The target is ribosomal large subunit pseudouridine synthase B from Flavobacteriales, an enzyme of the family that converts uridine to pseudouridine in ribosomal RNA.

Target sequence: MQRSNSNRSGKKPTSNSKFKRESKPPRKTAAPKKAAPAPKSNPDEIRLNRYIANSGICSRRDADIYIRSGNVKVNGEVITEMGYKVKPGDIVNFDGTEVSPEKKEYYLINKPKNFTTSGDDSANSRNVMELLKGVTRAKLQPVGRMDKNTTGLLLLTNDSDMILKFSKPQPKATKIYQVSLDRNLKYEDLESIAKGITLEGHRINVDEISYIENQPKTEIGIQLRTANVKVVRALFEALKYDVLKVDRVSFAGLTKKNLPRGFFRPLTEQEIINLKNI

The site centers on a loop and adjoining strand that offer both hydrophobic side chains and exposed backbone, with other loops, strands and a helix around them. The binder is a 65-residue miniprotein with four helices.

Starting binder sequence: MSKLFILFLKLLIKLYKKGQKKLAIKYFKQAINRRKVFDSEEEFEETFFAPLIEEYLNDDYYKKF

The two are predicted to dock like this:
């Protein structure tokens, strides 16, 4: 006999509407007319070059080239006009193939060992994208590279702008790694990394490096902004340590909270907004 | 397999008890679908369950970040 215990509908008092912010009234301008706006912006209309680029075929710049070259048809008619706007219901073809904008999708995975981000499908490693097989039709790509021996947080998306953005160091996009070494990190070597080490003619600055509380001094926490995980390995290897493990525990404010190794989740809308504002 | 699978179920039950019901169900579905990616039970256990369980049971460090 099961007891049905239920049912407290919890009611949050959420009406906190004391925040009333009046914008200034629009200024009346006797000013000269504003620059003629583009024809009224219809939120359902998209410029053709953006429409093509958002379909995942090419960059926006390449789309301009293809349009001018006559490779693009709209409703069966070749369009070479720059600034052409696609309306709802229009059929756009690129070289005879119908195309349409892809919905941007964003996933965070806690990448397990033995999966890579490269296209190399050698017998000893698998592509991380196999873990999302059948989840989406979107052609996702990793943001950054992680070899088979690097684990932890990895962002996957079909948003090419975001992929390009995080291919370069970003001032507000810090990453935190746990690094496991073959032997204890000497304090003087920890200090050297903290002050900055020159690798191949470039000084590598870290935001913080420390031993990890309640763990051996082989376990190091390091925070930095580099886009390339290989830099993390290189810092310790330059000081003659072997790096046994690298685990990314934070990426640009994203964490492993409720995300076990090998599992993935979509980003929330707020997380997407935050990443775009970095 | 059965030992590691039981530990995985315990992890999902723990999430369920913490009020993360939808998340626990989502991860169960991911595990079921992921079994199809691997050709053998042994490969699946070595690459997915063992690392998952080891990290979950033995390392609270990353919770501090």
């Amino acid at each position: 006999m099961q007891r049905s215990n239920s049912n407290r509908s919890g009611k949050k008092p959420t009406s906190n509407s004391k925040f009333k912010r009046e914008s200034k009234p629009p200024r009346k301008t006797a000013a000269p007319k504003k620059a003629a706006p583009a024809p009224k912006s219809n939120p359902d209309e998209i410029r053709l070059n953006r429409y093509i680029a958002n379909s995942g075929i090419c960059s926006r710049r390449d789309a301009d080239i293809y349009i001018r070259s006559g490779n693009v048809k709209v409703n069966g008619e070749v369009i070479t006009e720059m600034g052409y706007k696609v309306k709802p219901g229009d059929i756009v073809n690129f070289d005879g193939t119908e195309v349409s904008p892809e919905k941007k999708e964003y996933y965070l995975i806690n990448k397990p060992k033995n999966f890579t981000t490269s296209g190399d499908d050698s017998a000893n490693s698998r592509n991380v994208m196999e873990l999302l097989k059948g989840v989406t039709r979107a052609k996702l790509q990793p943001v950054g590279r992680m070899d088979k021996n690097t684990t932890g947080l990895l962002l996957l998306t079909n948003d090419s702008d975001m992929i390009l953005k995080f291919s370069k160091p970003q001032p507000k996009a810090t990453k935190i790694y746990q690094v496991s070494l073959d032997r204890n990190l000497k304090y003087e070597d920890l200090e050297s990394i903290a002050k900055g080490i020159t690798l191949e003619g470039h000084r590598i600055n870290v935001d913080e490096i420390s031993y990890i509380e309640n763990q051996p001094k082989t376990e190091i926490g390091i925070q930095l902004r580099t886009a390339n995980v290989k830099v993390v390995r290189a810092l310790f290897e330059a000081l003659k340590y072997d790096v046994l493990k690298v685990d990314r525990v934070s990426f640009a404010g994203l964490t492993k909270k409720n995300l076990p190794r090998g599992f993935f989740r979509p980003l929330t809308e707020q997380e997407i907004i935050n990443l775009k504002n970095i | 397999m059965s030992k590691l699978f039981i530990l995985f179920l315990k992890l999902l039950i723990k999430l369920y008890k913490k009020g993360q019901k939808k998340l626990a169900i989502k991860y169960f579905k991911q595990a079921i679908n992921r079994r199809k990616v691997f050709d053998s039970e042994e490969e699946f256990e070595e690459t997915f369950f063992a690392p998952l369980i080891e990290e979950y049971l033995n390392d609270d460090y990353y919770k501090k970040f």

All structures and outcomes here are model predictions, and experiments could show different effects on binding.

At the start, binder helices 1 and 2 lie against the target stretch from N258 to F264, and helix 2 also reaches L131 and R126. Helix 3 meets F115, K256 and P260 through F263, while helix 4 and the tail extend toward I176, Q178 and I212. Changes are always in the binder, and residues numbered above 65 belong to the target. Each candidate is made from, and compared with, the current lead, initially the starting design.

The first candidate carries V37→L in helix 2, where valine makes a backbone hydrogen bond to the target's R126. It is predicted to bind better and becomes the current lead. Leucine keeps that bond, while binder F38 loses its contact with F115 and E43 its salt bridge to R126. The contacts do not explain the gain, though leucine generally suits a helix better than β-branched valine.

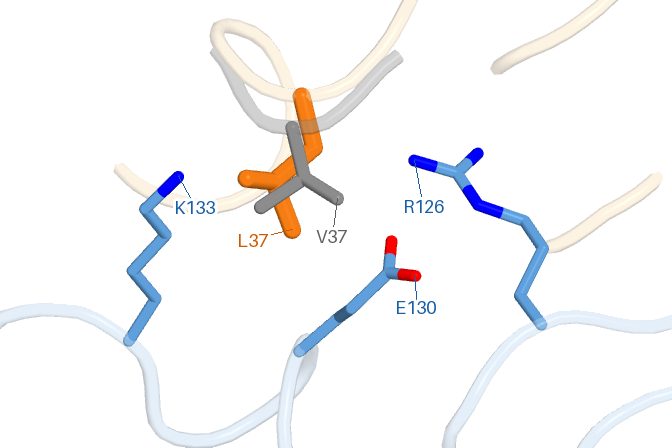
V37→L beside target R126, E130 and K133, with the old side chain in gray, the new one in orange and target residues in blue. The close-ups each come from a single predicted structure, whose polar contacts are dashed; only those that persist from model to model count as bonds in the text.

Y27→M + L52→Y alters helices 2 and 3. Y27 hydrogen-bonds to the backbone of target N258 and rests on L259, P260 and F263, and L52 also touches P260 and F263. This candidate comes out behind in the prediction, with no reliable binding arrangement. Methionine lacks the ring and hydroxyl, and tyrosine may crowd position 52; either could be responsible.

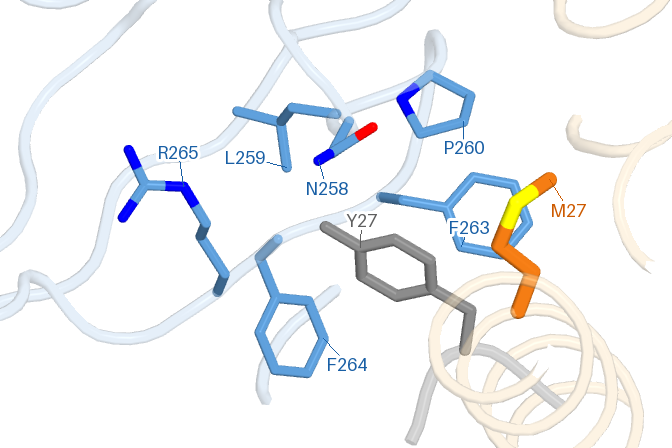
Y27→M near target N258, L259, P260 and F263.

In E55→N + K64→Q, the helix 3 glutamate forms salt bridges with target K256 and R261 and hydrogen bonds to N110 and the R261 backbone, despite lying near acidic D247. K64, in the tail, only grazes E213. Predicted binding is weaker, and the model cannot place the binder with confidence. Shorter, neutral asparagine probably cannot maintain the glutamate's network, although its effect is not isolated.

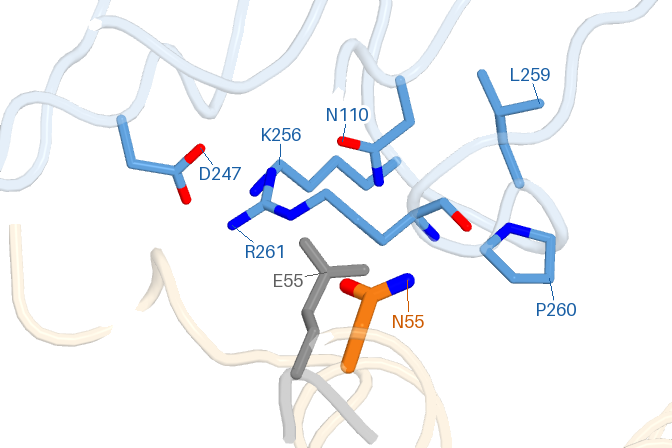
E55→N laid onto the earlier design's pose, with target N110, D247, K256 and R261.

F38→Y + E55→N pairs the same glutamate replacement with a change in the loop after helix 2, where F38 lies against target R126. By the model, this candidate is far less likely to bind, and its position is uncertain. The shared change points to E55, but the larger drop leaves room for a cost from the added hydroxyl at 38.

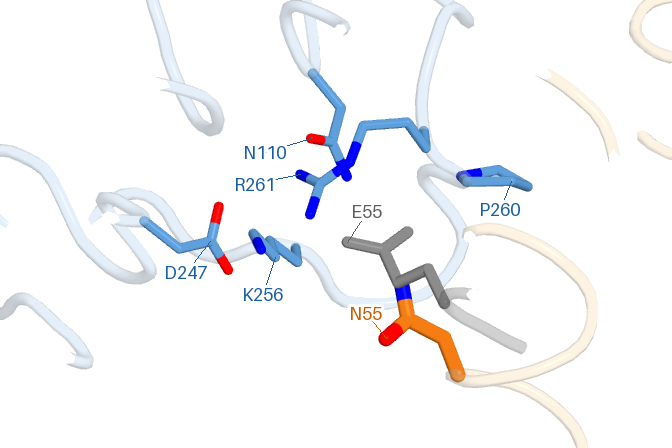
E55→N among target N110, D247, K256 and R261.

L15→K + Y27→W replaces a helix 1 leucine touching target N258 and the tyrosine that bonds to N258's backbone and covers L259, P260 and F263. The candidate is predicted to bind worse, and no dependable complex emerges. Tryptophan is aromatic but larger and, like methionine, has no hydroxyl, suggesting a specific fit for tyrosine. The new charge at 15 may also contribute.

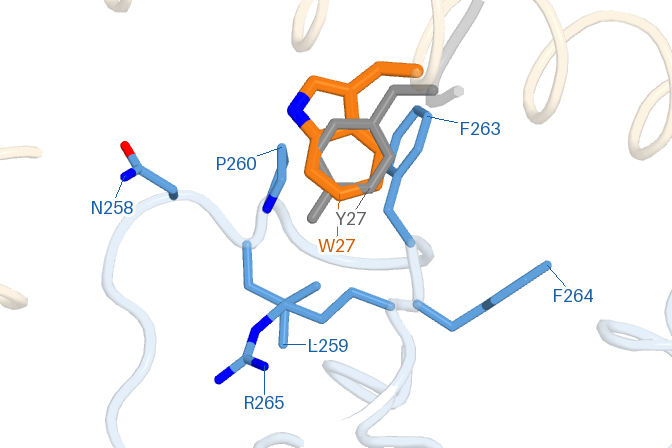
Y27→W against target N258, L259, P260 and F263.

E54→S changes a helix 3 residue that forms a salt bridge with target K245. Predicted binding weakens, leaving the binder's placement in doubt. Serine gives up the charge pair and is also a poorer helix former, so the cost could lie in the binder's own structure.

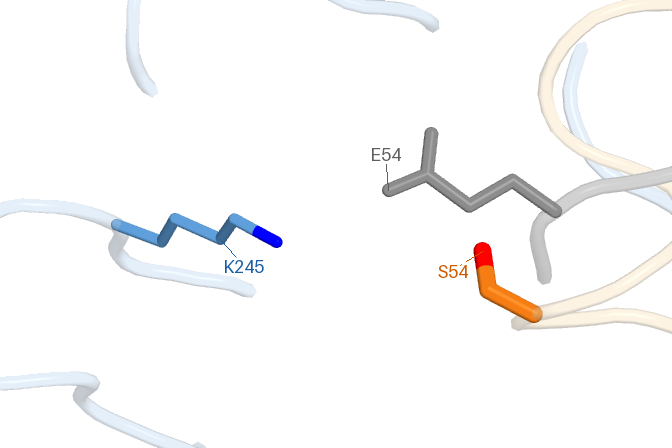
E54→S laid onto the earlier design's pose, beside target K245.

Y62→V + K64→H involves a helix 4 tyrosine resting on target V249 and K256, and the lysine that brushes E213. The prediction is about level, so the current lead stays. Valine retains only V249, histidine meets I212, and binder K18 gains a hydrogen bond to N258. Either the losses and gains offset each other or these positions matter little.

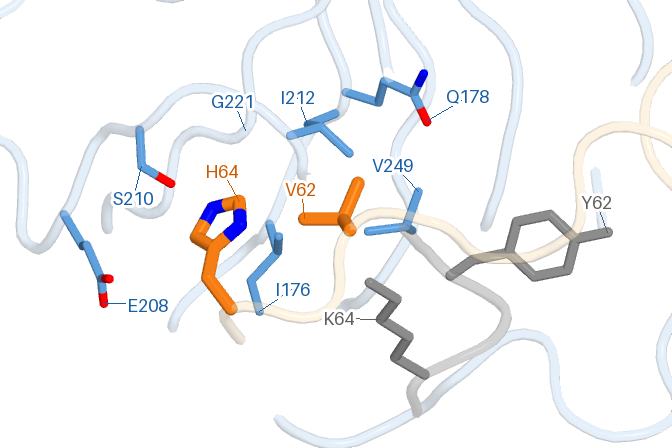
Y62→V + K64→H with the old binder laid onto the new pose, near target I176, Q178, I212 and V249.

Q30→D + R34→L changes neighboring turns of helix 2. Q30 lies on target F263 and F264 and bonds to the F264 backbone, while R34 touches L131 and bonds to the G262 backbone. The candidate falls far behind in the prediction, without a trustworthy docking arrangement. Neither new side chain can donate a hydrogen bond, and aspartate brings charge next to aromatic rings. Both are plausible causes.

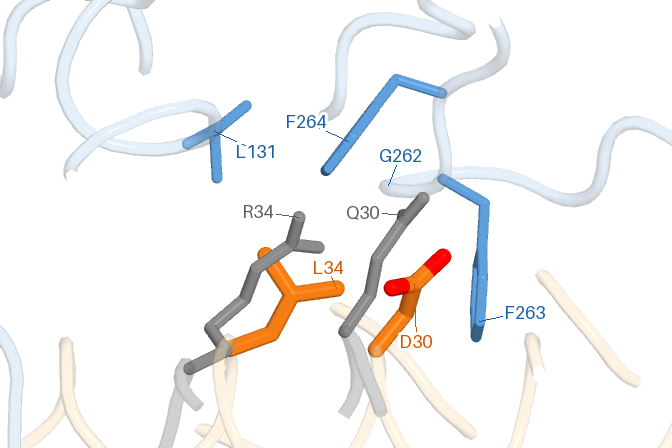
Q30→D + R34→L facing target L131, G262, F263 and F264.

K64→I replaces only the tail lysine, with its marginal contact to target E213. Predicted binding is essentially unchanged, and the change is not kept. Isoleucine nestles against I176, Q178, I212, G221 and V249, and binder F65 adds contacts with E208 and Q223. Extra packing at this end appears to be worth little.

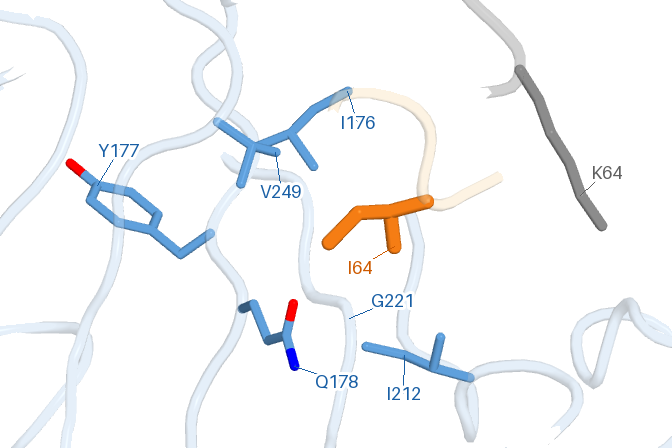
K64→I with the old binder laid onto the new pose, among target I176, Q178, I212, G221 and V249.

P51→D substitutes a helix 3 proline that lightly touches target R261. The candidate is about as likely to bind, by the model, and is set aside. Aspartate forms a salt bridge with R261 and a hydrogen bond to the K113 backbone. Elsewhere in the binder, K18 bonds to N258 and A31 gains contact with F263 as L52 loses it. The cost of removing water from the charged groups may cancel the new bonds.

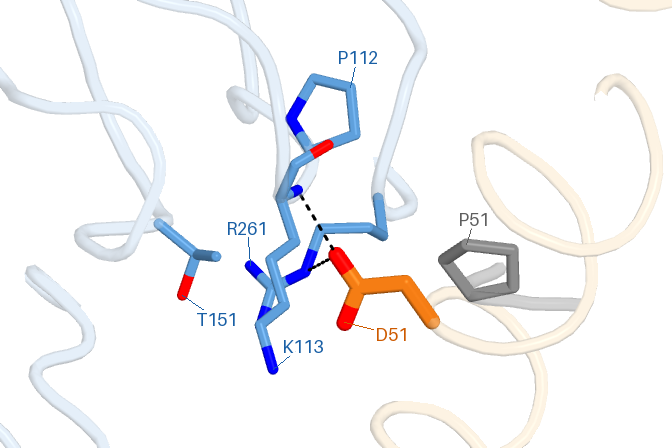
P51→D near target P112, K113 and R261.

F48→W + F65→Y enlarges two aromatic residues. F48, in helix 3, sits on target G262 and F263, and the terminal F65 touches I176, V249 and T255. It is predicted to bind worse, with no well-defined placement. Tryptophan may be too bulky at the center of the site, but the tail's new hydroxyl cannot be excluded.

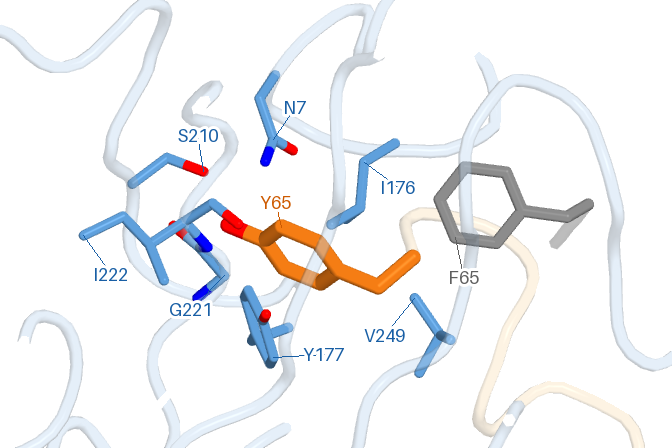
F65→Y laid onto the earlier design's pose, near target I176, G221, I222 and V249.

L52→W + D60→K replaces the leucine on target P260 and F263 and a helix 4 aspartate with no persistent target contact. Predicted binding is weaker, and the modelled complex is unreliable. Together with the earlier tyrosine, this hints that position 52 has little room for large rings, although neither was tried alone.

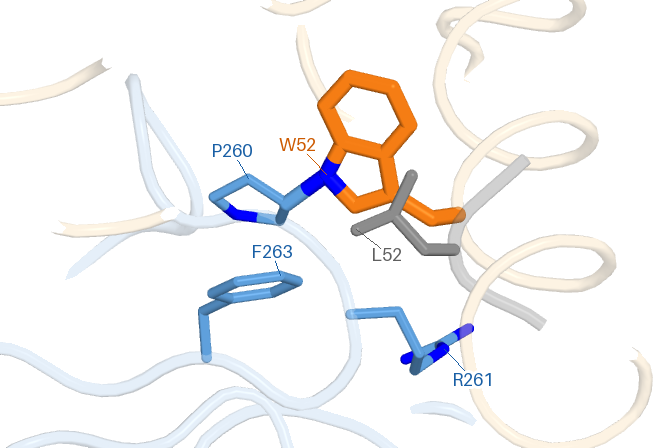
L52→W beside target P260, R261 and F263.

N33→H + R34→N alters adjacent residues of helix 2. N33 has no lasting target contact, whereas R34 touches L131 and bonds to the G262 backbone. This candidate comes out far ahead in the prediction and becomes the current lead. Histidine bonds to the E130 backbone and lies against L131, while asparagine preserves the G262 bond.

The surrounding contacts shift too: binder A31 meets F263, F38 meets F115 and T47 meets P112, while F48 leaves F263 and L52 leaves both P260 and F263. The pair seems to divide arginine's roles and add a backbone anchor. Unlike the earlier leucine, asparagine can donate a hydrogen bond, but neither change can be credited alone.

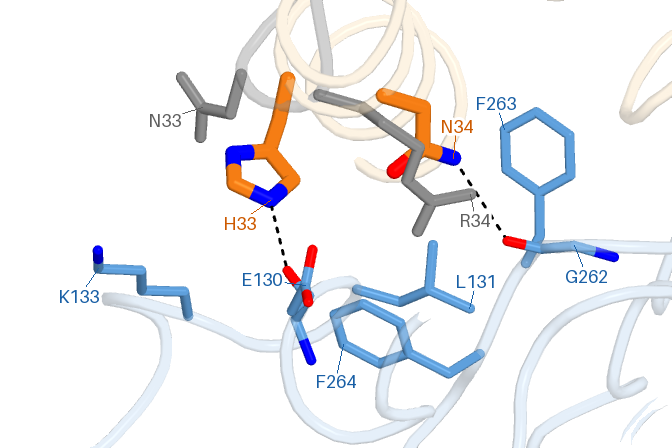
N33→H + R34→N with target E130, L131, G262 and F263.

A31→L + E55→D changes the helix 2 alanine on target F263 and the glutamate that engages N110, K256 and R261. Predicted binding is far weaker. Leucine still touches F263, and aspartate keeps the K256 salt bridge, but it loses N110 and R261 while remaining near D247. Binder P51 also leaves R261, and Y61 gains a bond to Q178. Glutamate's reach probably matters as well as its charge, though added bulk at 31 may share the blame.

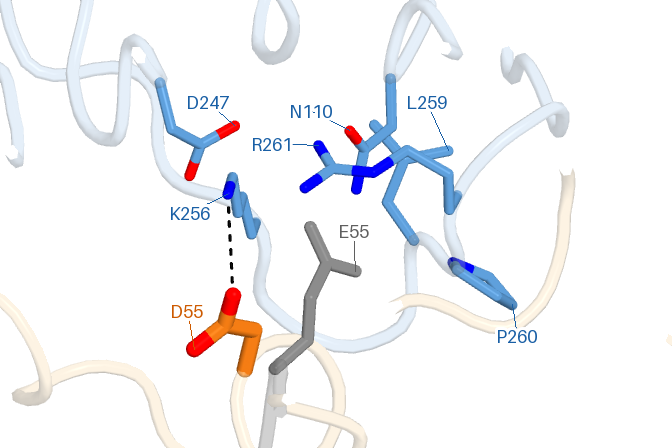
E55→D among target N110, D247, K256 and R261.

A50→G + K64→F combines a helix 3 alanine that makes no regular target contact with the lysine skimming E213. By the model, the candidate is less likely to bind. Phenylalanine covers the same patch as isoleucine did, and binder K14, F49 and Y61 gain contacts, but P51 and E55 no longer pack against R261. Glycine may loosen helix 3, with tail packing again offering little compensation.

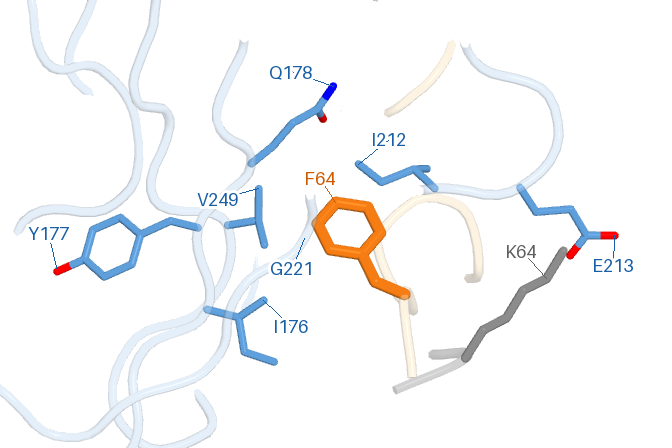
K64→F near target I176, Q178, I212, G221 and V249.

E54→D shortens a helix 3 glutamate that has no stable target contact in the current lead. It comes out behind in the prediction. Aspartate makes no stable contact either, and neighboring E55 loses its packing against K256. Serine and aspartate both favor helices less than glutamate, so support for helix 3 fits both results better than the K245 salt bridge does.

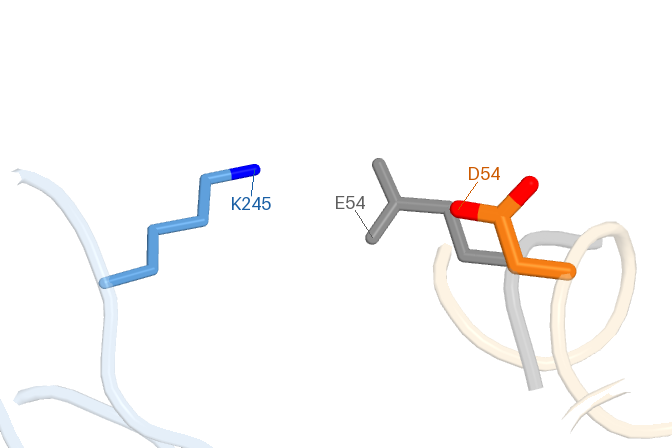
E54→D near target K245.

L11→F + K63→R replaces a helix 1 leucine on target P260 and a helix 4 lysine with no sustained target contact. The candidate is predicted to bind better and becomes the current lead. Phenylalanine spans N258 and P260, while arginine remains unengaged. Binder F48 regains F263 and leaves F115, and E55 loses its packing against K256. An aromatic ring against proline is the likelier source of the gain, but it was not tested separately.

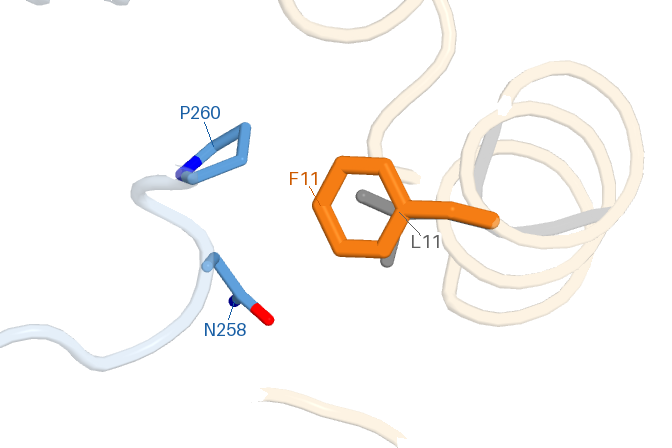
L11→F against target N258 and P260.

This last candidate is the best overall. It carries L11→F + N33→H + R34→N + V37→L + K63→R, has a confidently modelled interface, and is predicted to bind far better than the starting design.

Final binder sequence: MSKLFILFLKFLIKLYKKGQKKLAIKYFKQAIHNRKLFDSEEEFEETFFAPLIEEYLNDDYYRKF

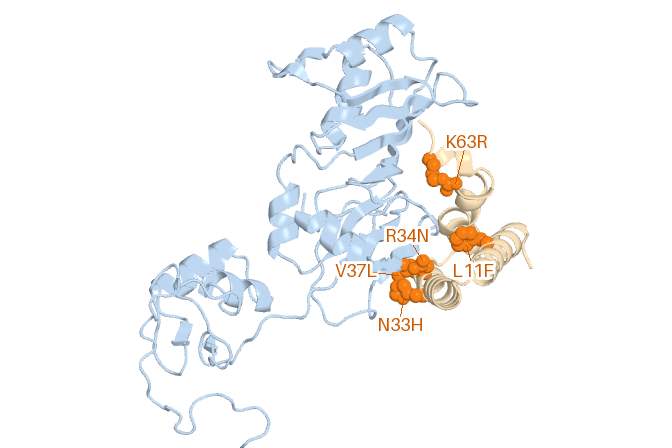
The whole final complex, with the target in pale blue, the binder in pale orange and side chains that differ from the start as orange spheres.

For this target, the predictions favor closely fitted hydrophobic cover over P260 and F263, surrounded by hydrogen bonds to exposed backbone. Binder F8, F11, Y27, A31 and F48 supply the cover. Y27 bonds to the backbone of N258, Q30 to F264, H33 to E130 and N34 to G262, so these positions appear to need hydrogen-bonding side chains of suitable length. The unvaried Y56 adds backbone bonds at K256 and L259. Position 55 favors glutamate, which can reach N110, K256 and R261, and position 37 favors leucine over valine.

The predictions argue against shortening or neutralizing E55, replacing Y27, removing hydrogen-bond donors at 30 and 34, adding bulk at 31, 48 or 52, and putting weak helix formers at 50 or 54. Most of these warnings rest on paired changes and are therefore tentative. Additional tail packing and a salt bridge from position 51 bring no predicted benefit, so more contacts alone do not make a better design.